The target is a CMD domain-containing protein from Zwartia.

Target sequence: MTNPPASAPQQDTLDRILGLTPGSLAFETRHQRAKVVDATQASEDLLLGAPIEGLPMSDRLLVALLACALTPSPELSAEYARRLHALNVPASLIESVSQGMIEQIQDTRLKQILSFTNTLITEPIKADKQALLTLQASGLTTPQITALAQLIAFVSYQVRVSAGLKALKTFGAQS

Starting nanobody, numbered sequentially rather than by an antibody scheme: QVQLVESGGGLVQPGRSLRLSCAASGYISNFIFEAWYRQAPGKQRELVASIFLGALLIYADSVKGRFTISRDNGKNTVYLQMNSLKPEDTAVYYCNVFLGRYWGQGTQVTVSS

Predicted starting complex, target first:
């Protein structure tokens, strides 16, 4: 089996983690909607690549990891765990969150952020005005809570797109 | 191709109400994020009201209790009901759906005596 020559690393996260290659059914189908592909990566870069005041990258990656554990997505979970390891986040915390286990987290602010993430994903009707007040009492501002909700919603979208692309990749391999 | 068309703006006196509509066409993932933003002259665009995952509603502090965001059951239209309008609500209003990169021309709201 000969591989094509190495090229510059792909910037698109979903293409990379799902192994979508040019010419394959999944890749070609996905990239027919170029503006959606670009907007998806741009949203990830904003929410998980750029600084957000009051929401450190490690906290945002833990939110993303928990979202992937709850919906679930093995590929996205592995990717966000990898990024957390690269930031030297303790392995026990990464493992706990990857299993959806947040009850033993000692950092109260982080625990409240992850509890909100769990509620919004698993019981969205309970993510109401009182849930927002609880986060504000933990020190988050309305813009920070909004960014957190945007991140949770974005990762939920990512998981759905990932699942669809995996199914398409499997179909293309059989034909 | 995603297109967003805002409508319902106008000139009104303080204390009056307006209802904005946003028609989205093309492929849009529903129930993830729907929002209204506004931009006053010389100011940054700011988030006014949002719906997350079909359930969580977040409003800017300046509009809480006066504005209501909603969407229809058909999933193609997002609304902003604006009551008790104030001069500081004067701005171009834009809707936005998930992915954050799709903006229309907006609809002007002017609140003036």
């Amino acid at each position: 089996m000969t591989n094509p020559p190495a090229s510059a690393p792909q910037q698109d996260t979903l293409d990379r983690i799902l192994g979508l290659t040019p010419g394959s059914l999944a890749f070609e189908t996905r990239h027919q909607r170029a503006k959606v592909v670009d907007a998806t990566q741009a949203s990830e870069d904003l929410l998980l690549g750029a600084p957000i005041e009051g929401l450190p990258m490690s906290d945002r990656l833990l939110v993303a990891l928990l979202a992937c554990a709850l919906t679930p997505s093995p590929e996205l979970s592995a990717e966000y765990a990898r990024r957390l390891h690269a930031l030297n986040v303790p392995a026990s915390l990464i493992e706990s969150v990857s299993q959806g286990m947040i009850e033993q987290i000692q950092d109260t602010r982080l625990k409240q952020i992850l509890s909100f993430t769990n509620t919004l994903i698993t019981e969205p009707i309970k993510a109401d005005k009182q849930a927002l007040l609880t986060l504000q009492a933990s020190g988050l501002t309305t813009p920070q809570i909004t960014a957190l909700a945007q991140l949770i919603a974005f990762v939920s979208y990512q998981v759905r797109v990932s699942a669809g692309l995996k199914a398409l990749k499997t179909f293309g391999a059989q034909s | 191709q995603v297109q967003l068309v805002e409508s319902g703006g106008g000139l009104v006196q303080p204390g009056r109400s307006l209802r904005l509509s946003c028609a989205a066409s093309g492929y849009i993932s529903n129930f993830i994020f729907e929002a209204w933003y506004r931009q006053a002259p010389g100011k940054q665009r700011e988030l006014v009201a949002s719906i997350f995952l079909g359930a969580l509603l977040i409003y800017a502090d300046s509009v809480k209790g006066r504005f209501t965001i909603s969407r229809d059951n058909g999933k193609n239209t997002v609304y902003l009901q604006m009551n008790s309008l104030k001069p500081e609500d004067t701005a171009v209003y834009y809707c936005n759906v998930f992915l954050g990169r799709y903006w229309g021309q907006g609809t002007q709201v002017t609140v003036s005596s």

All structures and binding effects described here are computed, and none has been measured.

## Trial 1: CDR3

L99Q+Y102D is predicted to weaken binding greatly relative to the starting design, which remains the current lead. In the lead, binder Leu99 hydrogen-bonds through its backbone to target Ser43, and binder Tyr102 rests against target Lys35. The variant cannot be placed reliably on the target. Glutamine retains the backbone groups, and aspartate could in principle pair with lysine, so the loss of nonpolar side-chain surface is a plausible cause.

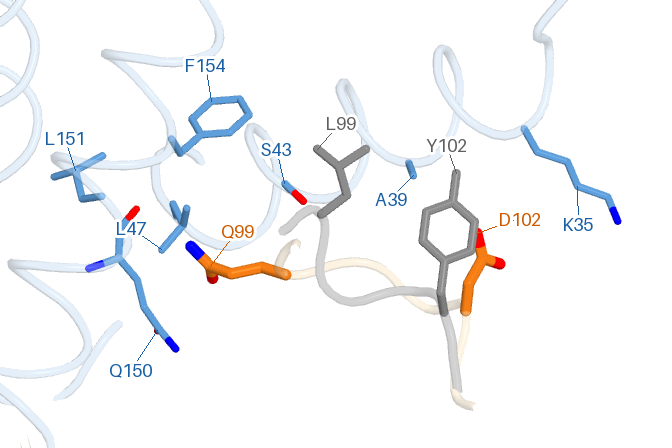
L99Q+Y102D near target Lys35, Ser43 and Leu47, with old side chains in gray, new ones in orange and target residues in blue. Only one of the repeated predictions is pictured each time, with dashes for its possible hydrogen bonds; only those that persist from model to model count as bonds in the text.

## Trial 2: CDR2 and CDR3

L56Y+R101Y scores far below the current lead. Binder Leu56 normally occupies a hydrophobic patch formed by target Phe116, Leu120, Ala127 and Leu132, while binder Arg101 lies along target Ala39 and Ala42. Tyrosine may be too long and polar at its tip for the leucine's site, but no dependable binding mode emerges and either mutation could be responsible.

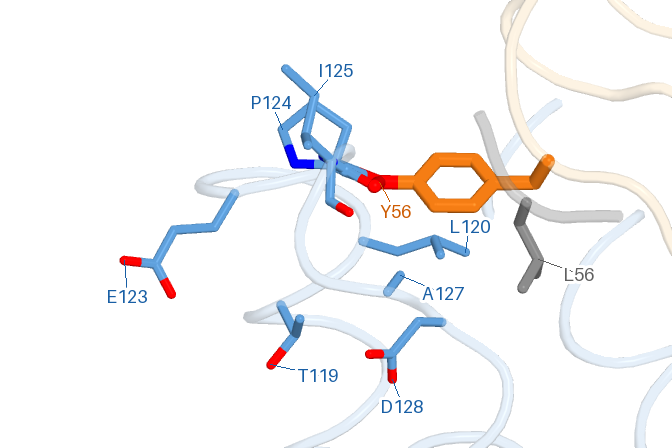
L56Y with target Leu120, Pro124, Ala127 and Asp128.

## Trial 3: CDR2 and CDR3

With L56P+F98W, predicted binding is much weaker, and the position of the nanobody becomes uncertain. Proline shortens the side chain that reaches target Phe116 and Leu132, and it also constrains the CDR2 backbone. Tryptophan enlarges the CDR3 ring that lies against target Tyr157. Lost hydrophobic contact, loop strain and crowding are all possible explanations.

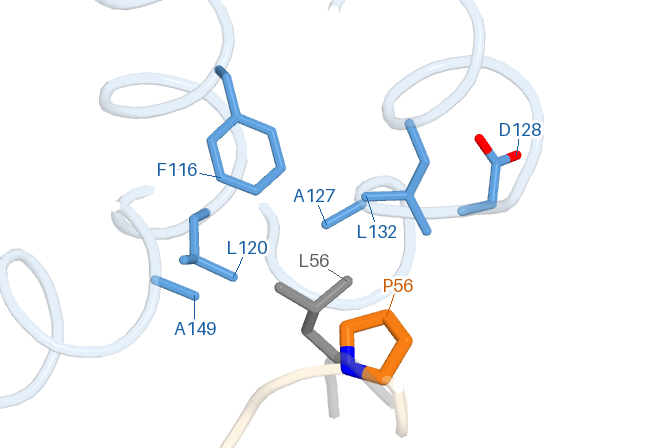
L56P with target Phe116, Leu120, Ala127 and Leu132.

## Trial 4: CDR2 and CDR3

L53N+L56G+L57V+R101W is predicted to be strongly deleterious. In the lead, binder Leu53 contacts target Leu120 and Ala153, next to the patch held by binder Leu56, whereas binder Leu57 only grazes target Leu132. Asparagine and glycine strip much of the hydrophobic surface from CDR2, which could explain why the variant has no well-defined placement. The effects of the valine, and of the bulky tryptophan near target Ala39, cannot be separated from this.

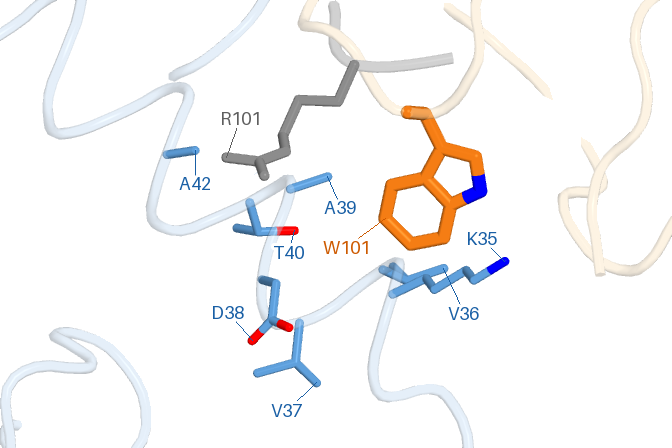
R101W, overlaid on the lead's pose, with target Lys35, Ala39, Thr40 and Ala42.

## Trial 5: CDR2 and CDR3

Predicted binding is far weaker for L53T+L99A, and the starting design is again retained. Threonine offers a shorter, more polar side chain to target Leu120 and Ala153. Alanine at binder position 99 could still make the backbone hydrogen bond to target Ser43, so side-chain bulk at one or both sites may matter. The modelled complex is too uncertain to show which contacts survive.

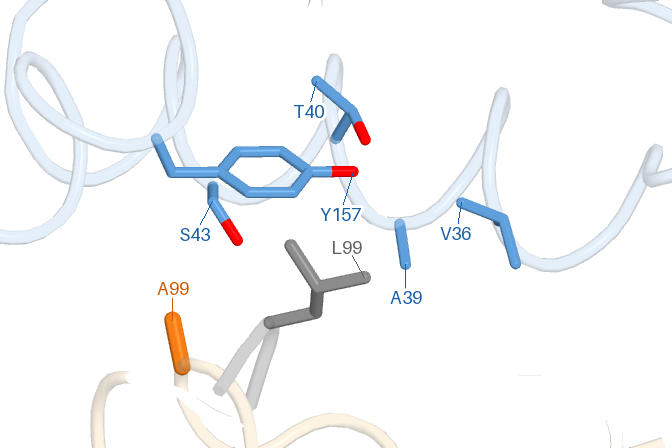
L99A, overlaid on the lead's pose, with target Ala39, Thr40 and Ser43.

## Trial 6: CDR1 and CDR2

Y27K+F33L+F52W+L57Q scores well below the current lead, by a large margin. Three of the replaced residues are peripheral: binder Tyr27 brushes target Arg33 and Val36, binder Phe33 brushes target Gln150, and binder Leu57 brushes target Leu132. Binder Phe52 sits more firmly against target Ala149 and Gln150. A larger indole might not fit against that helix, although the variant yields no trustworthy structure in which to check.

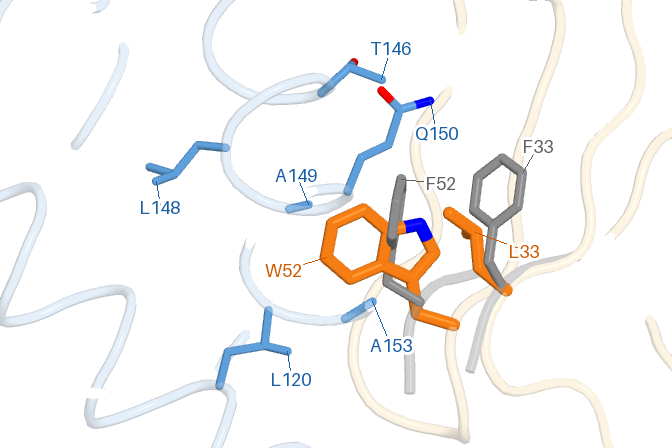
F52W+F33L, overlaid on the lead's pose, with target Thr146, Ala149, Gln150 and Ala153.

## Trial 7: CDR1 and CDR2

I32F+L53F is predicted to strengthen binding greatly and becomes the current lead. Binder Phe32 keeps the isoleucine's contacts with target Ala153 and Tyr157 and extends to Ser156 and Arg160. Binder Phe53 keeps the leucine's contacts with target Leu120 and Ala153 and adds Ile121, Pro124, Ile152 and Ser156. Elsewhere, binder Tyr27 gains contact with target Tyr157, and binder Leu56 loses target Ala127.

The small side chains of target Ala153 and Ser156 probably leave room that flat aromatic rings fill better than branched aliphatic groups. Both rings broaden their contacts, and the gain belongs to the pair.

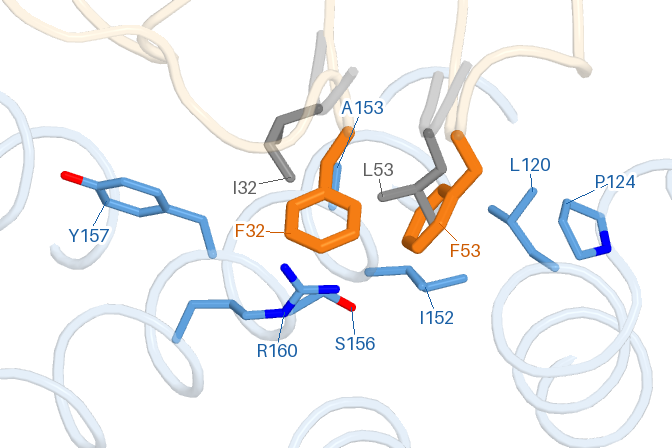
I32F+L53F with target Leu120, Pro124, Ile152, Ala153, Ser156, Tyr157 and Arg160.

## Trial 8: CDR1 and CDR2

S29Q+F53S is predicted to weaken binding sharply and is not carried forward. Binder position 29 makes no lasting contact as either serine or glutamine. Binder Ser53 gives up nearly the whole surface covered by the phenylalanine, keeping only a faint touch on target Pro124. Binder Tyr27 and Phe32 also lose target Tyr157, and binder Ala55 loses target Pro124. The contacts point to F53S as the likelier cause and suggest that the ring helps seat both loops.

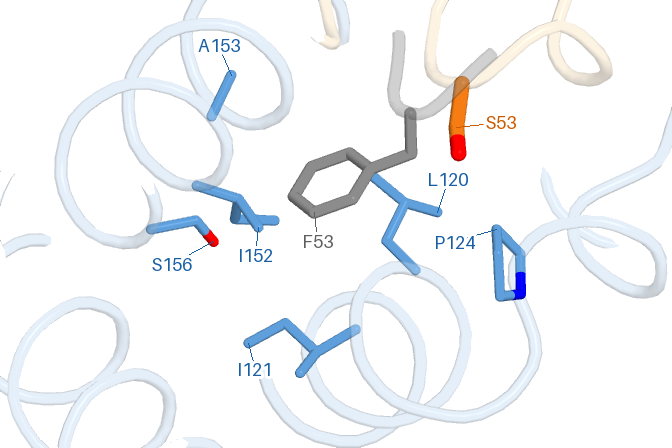
F53S with target Leu120, Ile121, Pro124, Ile152, Ala153 and Ser156.

## Trial 9: CDR3

F98L+R101H scores above the current lead and replaces it. In the outgoing lead, binder Phe98 lies against target Val36 and Ala39, and binder Arg101 no longer has a stable partner. The new Leu98 contacts target Tyr157 instead, while His101 rests on target Ala39 and Thr40 and hydrogen-bonds to their backbone. Binder Tyr27 loses target Tyr157, and binder Tyr102 loses target Lys35.

A compact imidazole can offer both a flat face and a hydrogen bond at less cost in flexibility than arginine. The smaller leucine may also make room for it beside target Ala39, so the mutations may work together.

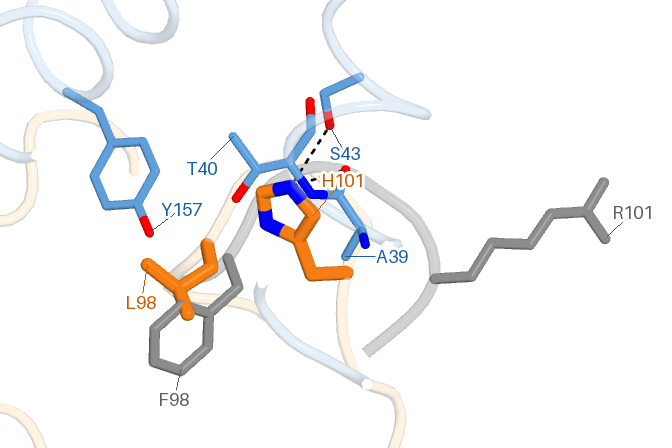
F98L+R101H, with the previous binder overlaid on the new pose, near target Ala39, Thr40 and Tyr157.

## Trial 10: CDR1 and CDR2

N30Y+F32Y+F33Y+S50R is predicted to be highly deleterious, and no reliable complex is obtained. In the lead, binder Asn30 skims target Arg160, binder Phe32 spans target Ala153 to Arg160, binder Phe33 contacts target Gln150, and binder Ser50 has no regular partner. Every mutation adds bulk. Burying a hydroxyl at position 32 or fitting a charged arginine at the base of CDR2 could be costly, but neither is tested alone.

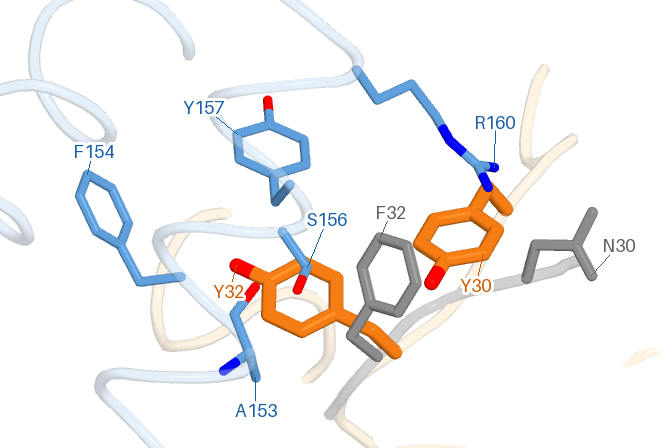
F32Y+N30Y, overlaid on the lead's pose, with target Ala153, Ser156, Tyr157 and Arg160.

## Trial 11: CDR2

Predicted binding is much weaker with F53W+I58S, which leaves the binding mode unresolved. Binder Phe53 already contacts the target helices on both sides, at Leu120 and Ile121 and at Ile152 to Ser156, so tryptophan may exceed the available space. Serine also removes the hydrophobic side chain that binder Ile58 presents to target Leu132. Either could account for the loss.

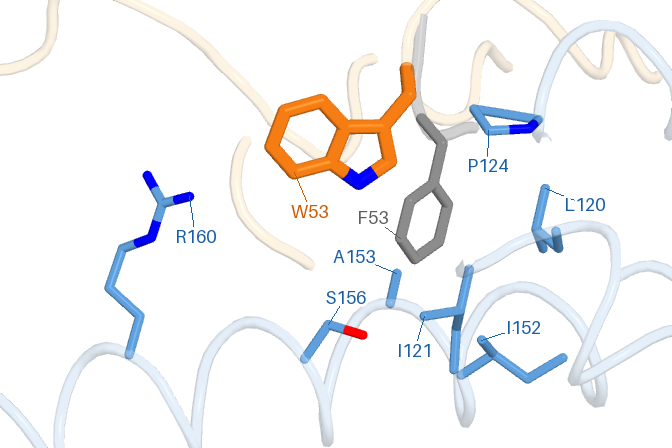
F53W, overlaid on the lead's pose, with target Leu120, Ile121, Pro124, Ile152 and Ser156.

## Trial 12: CDR1 and CDR2

Y27N+S29T+F33Q+Y59S is predicted to be beneficial, and all four mutations enter the current lead. Their own contacts do little to explain this. Binder position 27 stays free of the target, Thr29 loses the serine's slight contact with target Arg160, Gln33 meets target Gln150 as the phenylalanine did, and position 59 still only grazes target Thr142.

The gains appear at unchanged residues. Binder Asn30 hydrogen-bonds to target Arg160, binder Phe31 contacts target Tyr157, and framework Asp61 hydrogen-bonds to target Thr142. Binder Leu99 loses its backbone bond to target Ser43 and its contact with Phe154. Replacing three aromatic residues with smaller polar ones may let their neighbours settle more favorably.

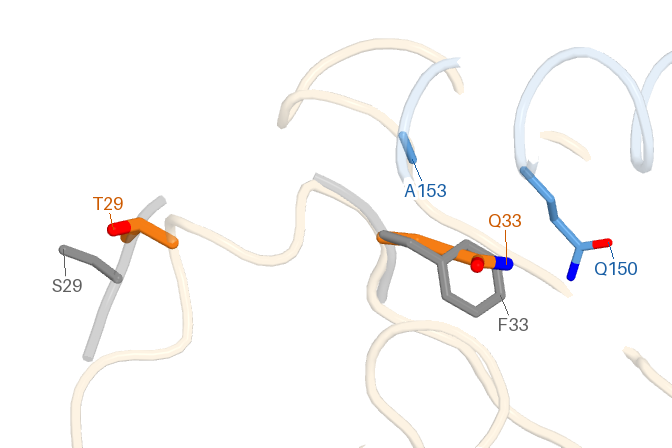
F33Q+S29T with target Gln150 and Ala153.

## Trial 13: CDR2

F52Q+A55F scores far below the current lead. Locally, nothing is lost: binder Gln52 retains target Ala149 and Gln150 and adds Ala153, while binder Phe55 retains target Pro124 and adds Leu120. However, the nanobody shifts. Binder Phe32 trades target Ser156 and Arg160 for Ser43 and Phe154, binder Phe31 reaches target Val36, and binder Asn30 loses its hydrogen bond to target Arg160. Added bulk at position 55 or loss of the ring at 52 may displace CDR1 from a better fit.

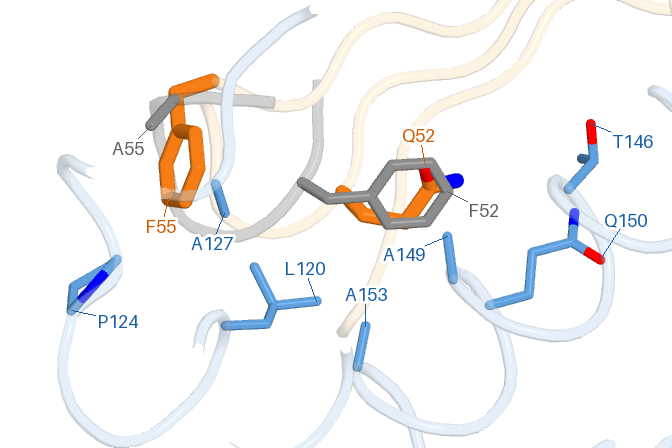
F52Q+A55F with target Leu120, Pro124, Ala149, Gln150 and Ala153.

## Trial 14: CDR1 and CDR2

N30S+F31L+Q33I+L56N is predicted to weaken binding severely. In the lead, these binder positions supply, respectively, the hydrogen bond to target Arg160, a ring against Tyr157, a contact with Gln150, and hydrophobic cover for Phe116, Leu120 and Leu132. Asparagine resembles leucine in shape but would bring an amide into that nonpolar patch. The variant cannot be positioned with confidence, and the CDR1 mutations may contribute as much.

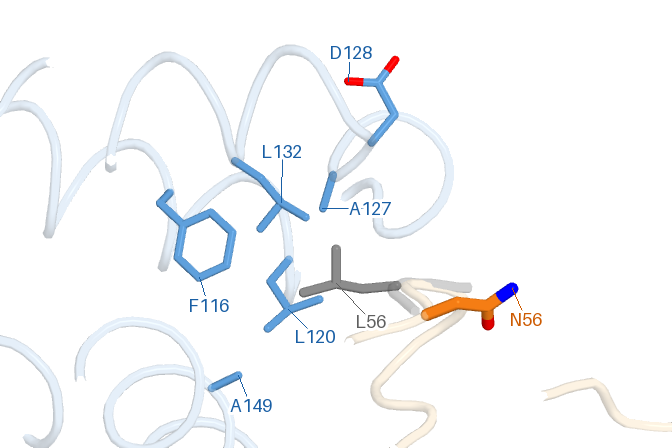
L56N, overlaid on the lead's pose, with target Phe116, Leu120 and Leu132.

## Trial 15: CDR1, CDR2 and CDR3

For F32T+F53M+A55W+H101S, predicted binding is weaker, and the current lead stands. Binder Thr32 keeps the phenylalanine's partners and adds a hydrogen bond to the backbone of target Ala153. Binder Trp55 extends from target Pro124 to Leu120 and Ile125, hydrogen-bonding to the Leu120 backbone. Binder Gln1 and Leu98 gain target Arg33 and Ala39, respectively, and binder Leu99 recovers its backbone bond to target Ser43.

Against these gains, binder Met53 no longer reaches target Ile121, Pro124 or Ile152. Binder Ser101 loses the histidine's contacts with target Ala39, Thr40 and Tyr157, including the hydrogen bond to Thr40, and binder Asn30 releases target Arg160. The new hydrogen bonds apparently do not compensate.

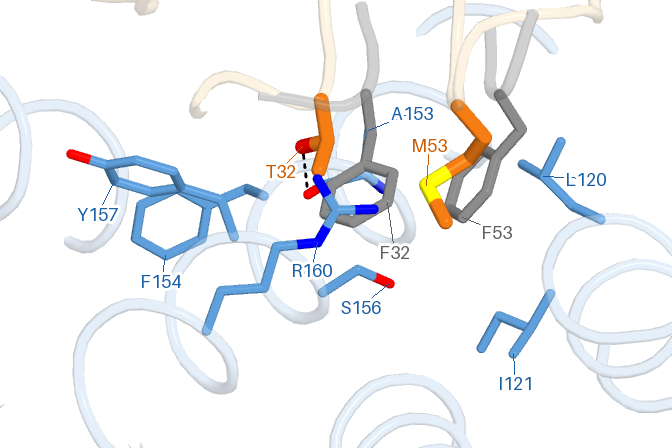
F53M+F32T with target Leu120, Ile121, Ala153, Ser156, Tyr157 and Arg160.

## Trial 16: CDR1 and CDR2

Q33P+L56I is predicted to be strongly deleterious and is not kept. Proline replaces the binder's contact residue for target Gln150 and may distort the backbone beside binder Phe32. Isoleucine preserves hydrophobicity at position 56 but branches nearer the backbone, which may fit target Phe116, Leu120 and Leu132 less well. With no credible model of the complex, the proline alone remains a possible explanation.

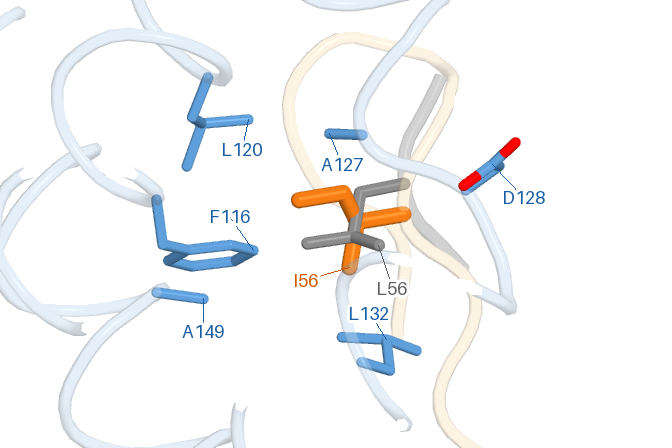
L56I with target Phe116, Leu120, Ala127 and Leu132.

## Final design

The best design is the lead from trial 12, carrying Y27N+S29T+I32F+F33Q+L53F+Y59S+F98L+R101H. It scores far above the starting design, and its interface is predicted with confidence.

Final sequence: QVQLVESGGGLVQPGRSLRLSCAASGNITNFFQEAWYRQAPGKQRELVASIFFGALLISADSVKGRFTISRDNGKNTVYLQMNSLKPEDTAVYYCNVLLGHYWGQGTQVTVSS

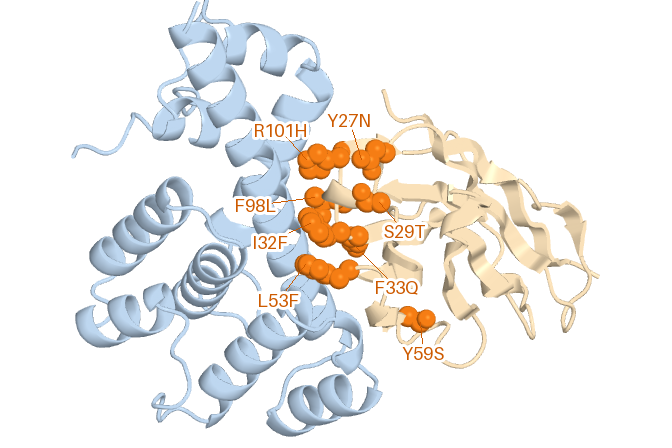
The final complex, with the target in pale blue, the binder in pale orange and side chains that differ from the start as orange spheres.

## What the predictions favor

The predictions favor a hydrophobic center built on two binder phenylalanines: Phe53 between target Leu120, Ile121, Pro124, Ile152, Ala153 and Ser156, and Phe32 along target Ala153 to Arg160. Beside them, binder Leu56 covers target Phe116, Leu120 and Leu132, supported by binder Ile58. Binder Phe52 lies on target Ala149 and Gln150, and the small Ala55 meets target Pro124.

Target Tyr157 is surrounded by binder Phe31, Phe32, Leu98 and His101, while binder Leu99 and Tyr102 add nonpolar contact with target Leu47 and Val36, respectively. Polar side chains suit the margins, where binder Asn30, Asp61 and His101 hydrogen-bond to target Arg160, Thr142 and Thr40, respectively, and binder Gln33 meets target Gln150.

The predictions disfavor small or polar residues at binder position 53, and variants with methionine or tryptophan there also score lower. So does every variant that replaces Leu56, Phe52 or Leu99, enlarges Ala55, or introduces proline. Because mutations are always tested in combination, these are patterns rather than isolated effects. Overall, the models favor nonpolar side chains sized to fit the central surface, with hydrogen bonds added at its edges where they leave that fit intact.